The target is the peptidase inhibitor family I36 protein from Streptomyces.

Target sequence: MLAAVVGLTTVGSPALAADGTSDTHCVTVIDGVKAGEKVSGVRSHTCFTGAGAAAQAKSAAPSAAAATELMIWSEHSSWGGVYDRIYGYDGNCDATGYAFNPSTWWSNNLSSFQVLSGCNKSYLSGPRGNGSFTGNVSYVGNTLNDAVTYIKVWNG

Starting minibinder sequence: DDEKYEPFDNMLDDFLKNPKGSKMKLQPTSKAGKKFKKAMKKLAKIAPKLSKKQARAIGRAEYRQYIAVEKQKKAQRRAKRKAKSQ

This is the structural model for those sequences.
Amino acid sequence: MLAAVVGLTTVGSPALAADGTSDTHCVTVIDGVKAGEKVSGVRSHTCFTGAGAAAQAKSAAPSAAAATELMIWSEHSSWGGVYDRIYGYDGNCDATGYAFNPSTWWSNNLSSFQVLSGCNKSYLSGPRGNGSFTGNVSYVGNTLNDAVTYIKVWNG
Amino acid sequence: DDEKYEPFDNMLDDFLKNPKGSKMKLQPTSKAGKKFKKAMKKLAKIAPKLSKKQARAIGRAEYRQYIAVEKQKKAQRRAKRKAKSQ
Repeated sequence: MLAAVVGLTTVGSPALAADGTSDTHCVTVIDGVKAGEKVSGVRSHTCFTGAGAAAQAKSAAPSAAAATELMIWSEHSSWGGVYDRIYGYDGNCDATGYAFNPSTWWSNNLSSFQVLSGCNKSYLSGPRGNGSFTGNVSYVGNTLNDAVTYIKVWNG
Repeated sequence: DDEKYEPFDNMLDDFLKNPKGSKMKLQPTSKAGKKFKKAMKKLAKIAPKLSKKQARAIGRAEYRQYIAVEKQKKAQRRAKRKAKSQ
């Protein structure tokens, strides 16, 4: 029995579809970086499971007037698996950009990502090392794969 | 259902618009990745004769096969790391 509950936070290992895609997809909203802080706080994180989960996550996204889509994080290389839409409340990506600490699950699972809305540069770090990227990233590399604890994105 | 492919569809659409100049960087280090990359190049050759819907259907079918292999590999790597680092 699949125990899917709409609107609850993500738990450990969601059930995956037989074809290797995921039926779990999320949306995350972060606040702007407050004065004196290095990272934004998480305003909300909502996941949906089952048929139509990706559509539900997209419908739960904040309006374009309220927040800017910054990134799409993906569990597997080449943007596969669970994905999470990351929105920021502090306007489009500019040279100052956004910085955040992924959840424990994402720190252990992030393998690829896309950047949007002016974000075109990224810096990722974790316990095994760091890397810098331009544009969408189909694989973060062996040093960072499943081991990202800090992300910064900006317009460069 | 179509929305679960949005990240892949975005990348595929960009690739098919300009296959030679595309910034699409697939991970070709595995046998499955190399097969998938070859399939995308083949799709690009016939794509001008296909509707967008047809091209996406073909691309998604190849993508599903590829990502199933990558999911299995990730699960194996996660198991090894968790056994060591706990």

All structures and binding outcomes here are computational predictions, and none comes from an experiment.

## Trial 1: Tyr63

The thing to know about histidine in place of Tyr63 is that it greatly strengthened the predicted interaction. From the binder's third helix, tyrosine had hydrogen bonded to the backbone of target Ser78, Trp79 and Gly80, whereas histidine kept only the Ser78 bond. However, binder Met24 and Leu26 now lay against target Trp79, and binder Tyr66 bonded to target Ser77, so the benefit may have come from a better fit nearby. The edit was carried forward.

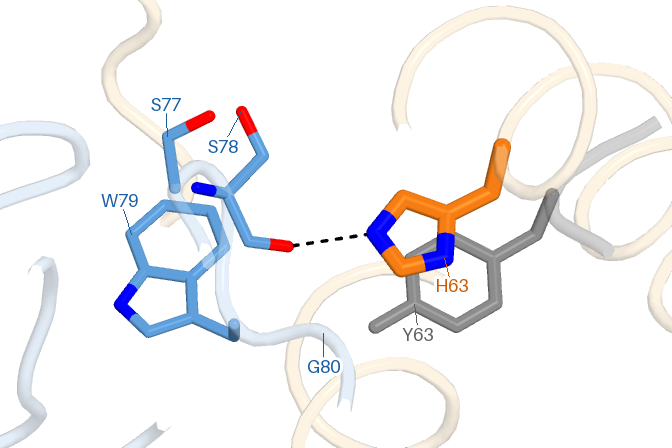
Histidine (orange) in place of Tyr63 (gray), with target Ser77, Ser78, Trp79 and Gly80 in blue. Here and below, any dashes link polar atoms that lie close in one sampled model; the text counts only contacts that most of the models share.

## Trial 2: His63

As a result of putting tryptophan in place of His63, predicted affinity was neither clearly gained nor lost. Tryptophan kept the bond to target Ser78 and rested against Gly80. The binder shifted, gaining a backbone bond to target Ser138 while its own Glu3 lost its contacts, changes that may have offset each other. Histidine stayed.

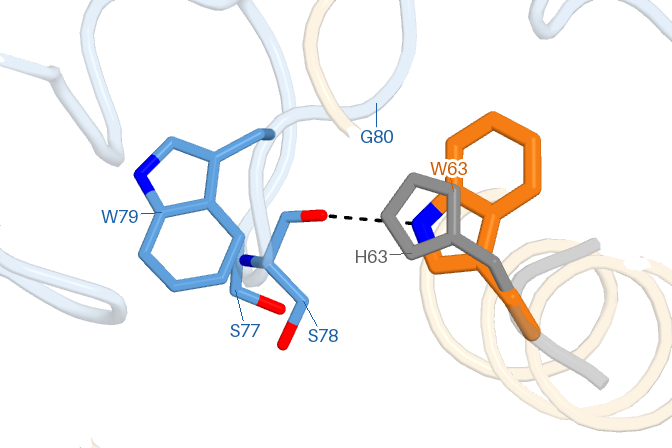
Tryptophan in place of His63, with target Ser77, Ser78, Trp79 and Gly80.

## Trial 3: Arg78

For the variant with threonine in place of Arg78, computed affinity held about steady. Arginine had reached from the third helix to hydrogen bond with the backbone of target Asn108, while the shorter threonine found no lasting partner. That bond apparently contributed little, and the edit was not kept.

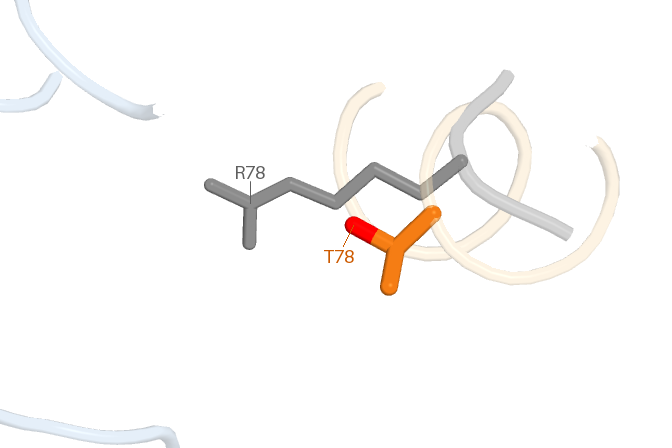
Threonine in place of Arg78, with the old binder overlaid on the new pose and no target residue near enough to draw.

## Trial 4: Glu6 and Ile67

Introducing valine in place of Glu6 and lysine in place of Ile67 gave looser predicted binding. In the first helix, valine gave up glutamate's salt bridges to target Lys58 and Arg85. In the third, lysine traded packing against target His76 for contact with Gly80 and a salt bridge to Asp23, and the binder moved. The new charge pair may not have repaid those lost, but neither edit was tested alone. Both were dropped.

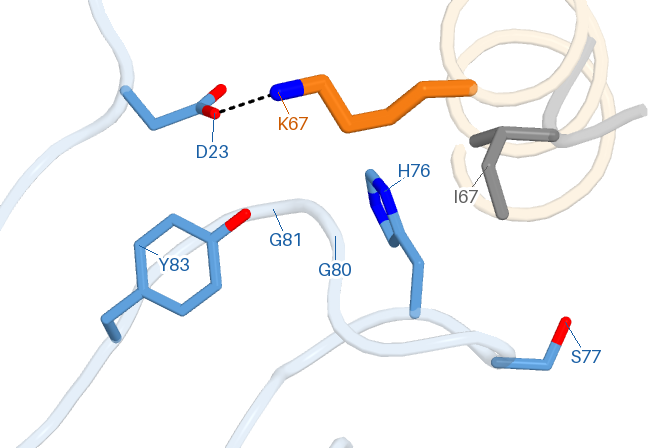
Lysine in place of Ile67, with target residues including Asp23, His76 and Gly80.

## Trial 5: Leu26 and Lys74

In terms of modelled binding, glutamate in place of Leu26 with isoleucine in place of Lys74 made the binder inferior to the best design so far. In the binder's loop, position 26 exchanged packing against target Trp79 for a backbone bond to Ser138. In the third helix, Lys74 had formed a salt bridge with target Asp146 and hydrogen bonds to Ser111 and the backbone of Glu75 and Asn109. Nonpolar isoleucine could make none of these, and the pose changed. Either edit could have been responsible, and neither was kept.

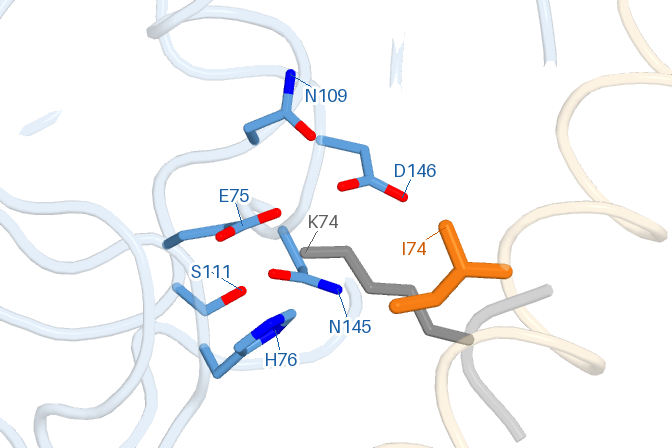
Isoleucine in place of Lys74, with target residues including Glu75, Asn109, Ser111 and Asp146.

## Trial 6: Thr29

With histidine in place of Thr29, the design was predicted to bind far better. This loop threonine had made no stable contact, but histidine lay against target Tyr139, and binder Gln27 gained a backbone hydrogen bond to target Ser138. A flat ring suits an aromatic neighbour and plausibly helped seat the loop. The edit was carried forward.

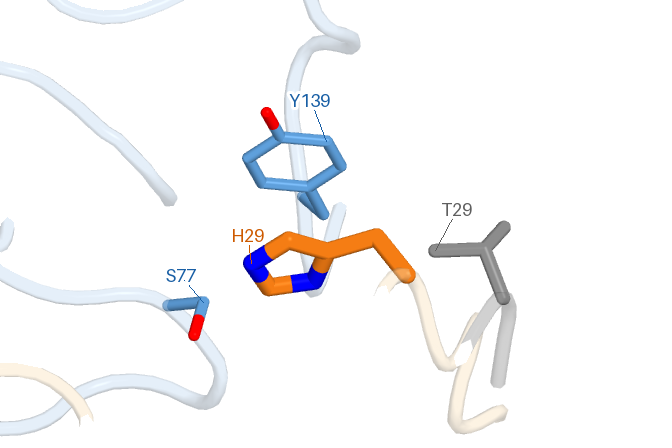
Histidine in place of Thr29, with target Ser77 and Tyr139.

## Trial 7: Pro7 and Met24

Isoleucine in place of Pro7, together with tyrosine in place of Met24, strengthened the computed interaction. In the first helix, isoleucine retained proline's packing against target Ile72 and Tyr83 and added Arg85, but lost a backbone bond to Gln114. In the loop, tyrosine kept methionine's contact with target Trp79, extended to Asn136 and Gln114, and hydrogen bonded to the latter. Binder Lys23 also gained a backbone bond to target Asn136. Broader packing at either site may have helped, and both edits were carried forward.

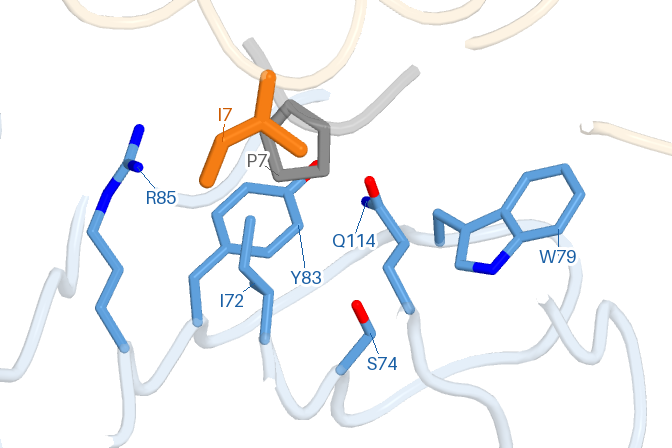
Isoleucine in place of Pro7, with target residues including Ile72, Tyr83, Arg85 and Gln114.

## Trial 8: Lys71

As a result of serine in place of Lys71, expected affinity hardly moved. Both side chains leaned from the third helix against target His76, suggesting that this contact needed neither lysine's length nor its charge. Lysine was retained.

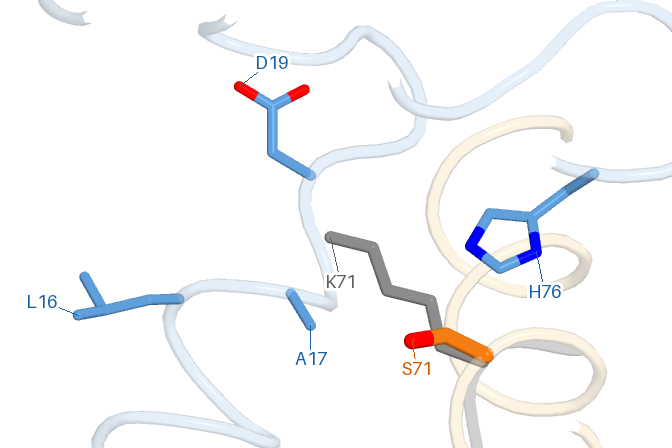
Serine in place of Lys71, with target Leu16, Ala17, Asp19 and His76.

## Trial 9: Met11 and Lys25

For the variant with leucine in place of Met11 and phenylalanine in place of Lys25, predicted affinity declined sharply. Leucine, in the first helix, still touched target Trp79 and added Gln114. In the loop, phenylalanine met target Trp79 but lost lysine's backbone bond to Ser138. The binder shifted, its Lys23 and Tyr24 parting from target Asn136 and Gln114 respectively. A disturbed loop may have outweighed the new contacts, and both edits were dropped.

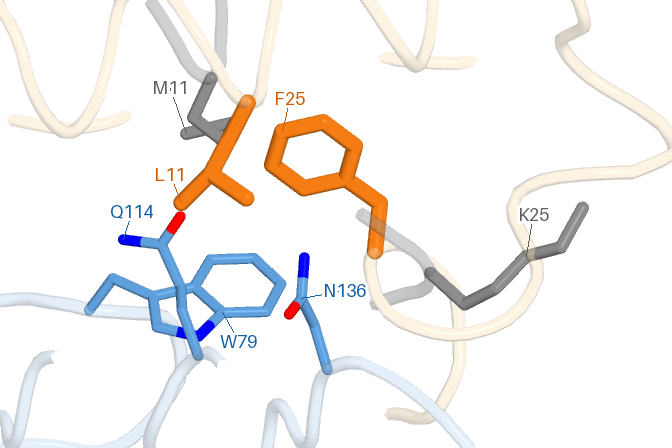
Leucine in place of Met11 and phenylalanine in place of Lys25, with target Trp79, Gln114 and Asn136.

## Trial 10: His63

Introducing threonine in place of His63 gave much looser modelled binding. The hydrogen bond to the backbone of target Ser78 disappeared, leaving the position without a steady contact. Threonine was probably too short to span the gap, although reach cannot be the whole story, since tyrosine had also made that bond and fared poorly. Histidine stayed.

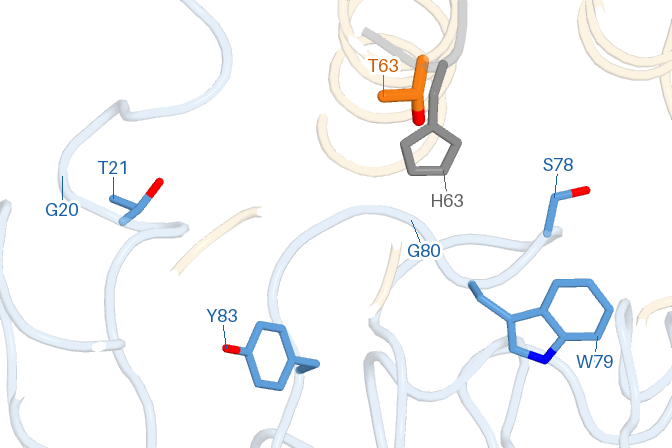
Threonine in place of His63, with target residues including Ser78, Trp79 and Gly80.

## Trial 11: Ile7

In terms of predicted binding, glycine in place of Ile7 left the binder behind the best design so far. Packing against target Ile72, Tyr83 and Arg85 gave way to a backbone bond with Gln114. Losing that nonpolar cover probably mattered, and flexible glycine may also have loosened the first helix. Isoleucine was kept.

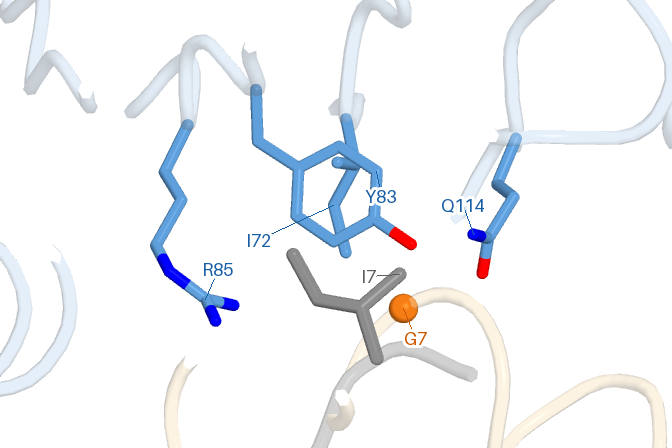
Glycine in place of Ile7, with target Ile72, Tyr83, Arg85 and Gln114.

## Trial 12: Lys25

With only phenylalanine in place of Lys25, the design was expected to bind worse. As in trial 9, the position swapped its backbone bond to target Ser138 for packing against Trp79, and binder Lys23 and Tyr24 lost their bonds to target Asn136 and Gln114. Phenylalanine alone thus sufficed to rearrange the loop's contacts, while the steeper fall in trial 9 suggested an added cost from leucine in that pairing. Lysine stayed.

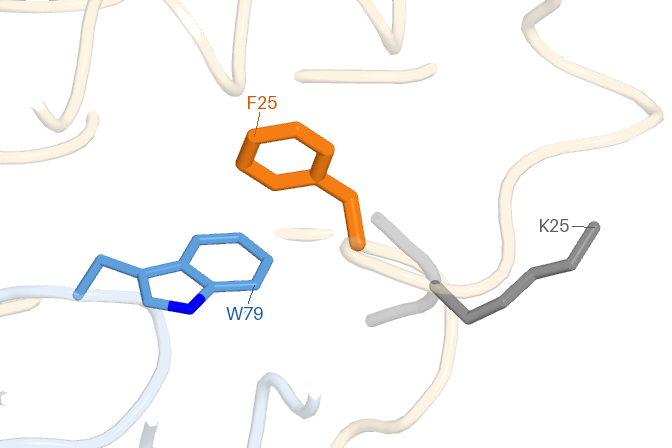
Phenylalanine in place of Lys25 beside target Trp79, with the old binder overlaid on the new pose.

## Trial 13: Lys23 and Glu70

The thing to know about serine in place of Lys23 with lysine in place of Glu70 is that the pair greatly weakened the predicted interaction. Loop position 23 lost its backbone bond to target Asn136. In the third helix, lysine settled against target His76, which glutamate had only grazed. The binder moved, and its Tyr24 came away from target Gln114 and Asn136, a plausible cause that could not be assigned to either edit. Neither was kept.

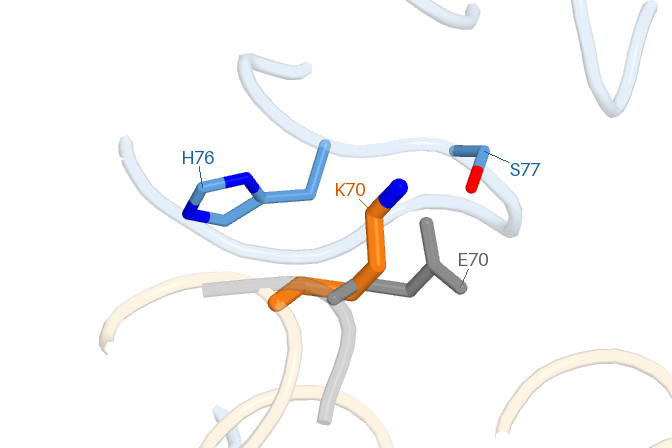
Lysine in place of Glu70, with target His76 and Ser77.

## Trial 14: Lys74

As a result of tyrosine in place of Lys74, much computed affinity was lost. Tyrosine touched and hydrogen bonded to target Asp146, but the salt bridge vanished, as did the bonds to Glu75, Asn109 and Ser111, and the pose shifted. Together with trial 5, this suggested that the oxygen-rich site favors a positive charge on a flexible arm. Lysine was retained.

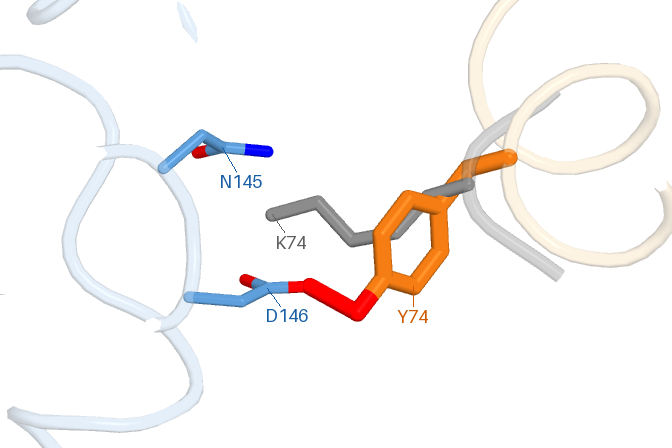
Tyrosine in place of Lys74 near target Asn145 and Asp146, with the old binder overlaid on the new pose.

## Trial 15: Glu3

For the variant with isoleucine in place of Glu3, modelled affinity stayed roughly level. Early in the first helix, glutamate had touched target Ala55, and isoleucine extended this to Ala54 and Lys58. The contacts did not explain why the extra packing brought no benefit. The edit was set aside.

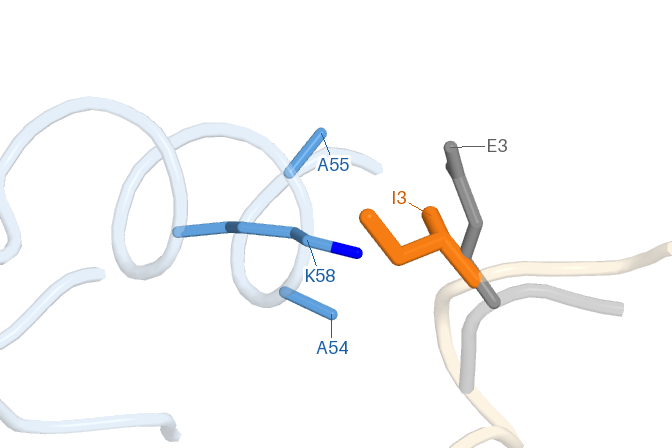
Isoleucine in place of Glu3, with target Ala54, Ala55 and Lys58.

## Trial 16: Lys4

Introducing arginine in place of Lys4 left predicted binding about the same. Both side chains in this first-helix position only brushed the target, near Asp19, His25 and Ala54, so exchanging one positive group for another presumably altered little. Lysine stayed.

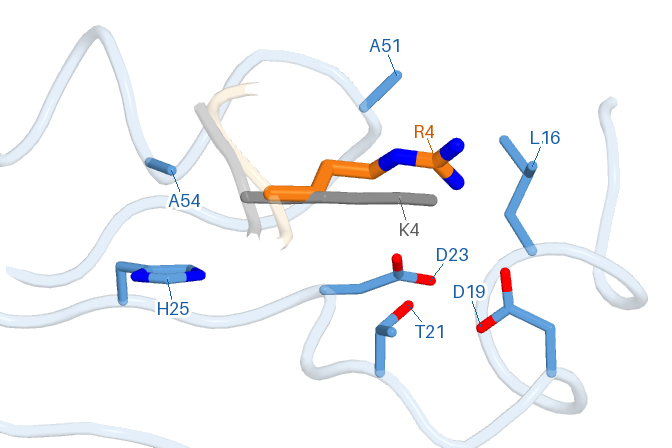
Arginine in place of Lys4, with target residues including Leu16, Asp19, His25 and Ala54.

## Trial 17: Lys4 again

In terms of expected binding, glutamate in place of Lys4 was on par with the best design so far. Like lysine, it merely skimmed target His25 and Ala54. Tolerance of a reversed charge suggested a position peripheral to the interface. The edit was not adopted.

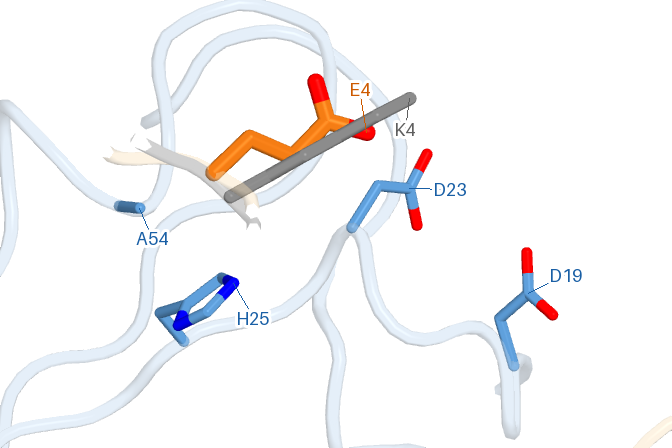
Glutamate in place of Lys4, with target Asp19, Asp23, His25 and Ala54.

## Trial 18: Tyr24

With lysine in place of Tyr24, the design was predicted to bind far worse. Lysine kept none of tyrosine's contacts with target Trp79, Gln114 and Asn136, and neighbouring binder Lys23 lost its backbone bond. The ring and its hydroxyl probably anchored this part of the loop, and tyrosine stayed.

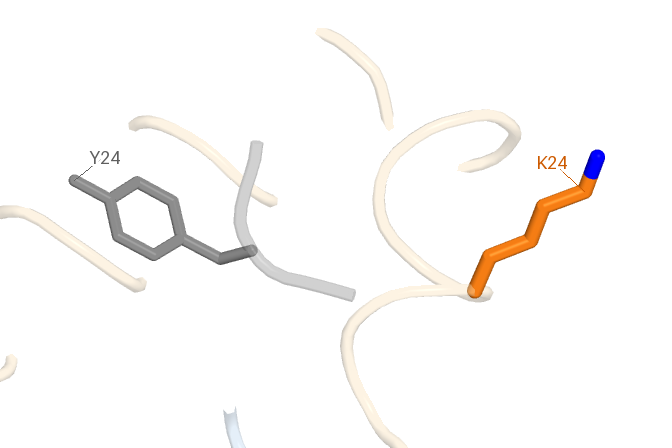
Lysine in place of Tyr24, with the old binder overlaid on the new pose and no target residue near enough to draw.

## What the predictions favored

The best design overall, predicted to bind far better than the start, carried isoleucine in place of Pro7, tyrosine in place of Met24, and histidines in place of Thr29 and Tyr63.

Final sequence: DDEKYEIFDNMLDDFLKNPKGSKYKLQPHSKAGKKFKKAMKKLAKIAPKLSKKQARAIGRAEHRQYIAVEKQKKAQRRAKRKAKSQ

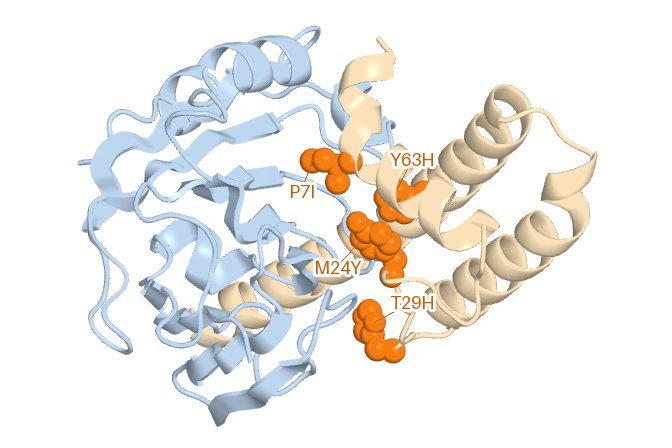
The final complex, with the target pale blue, the binder pale orange and side chains that differ from the start as orange spheres.

In the binder's third helix, the predictions favored Lys74 for the polar site around target Asp146, and histidine or tryptophan at position 63 for the backbone of target Ser78. In the loop, they favored rings: Tyr24 against target Trp79, Gln114 and Asn136, and His29 against target Tyr139. In the first helix, they favored nonpolar Ile7 over target Ile72 and Tyr83 and, less certainly, acidic Glu6 facing target Lys58 and Arg85.

Binder positions 3, 4, 71 and 78 tolerated the edits tried. The predictions argued against tyrosine or threonine at 63, tyrosine at 74, glycine at 7 and lysine at 24. They also disfavored phenylalanine at 25, whose new packing came at the expense of the loop's existing hydrogen bonds.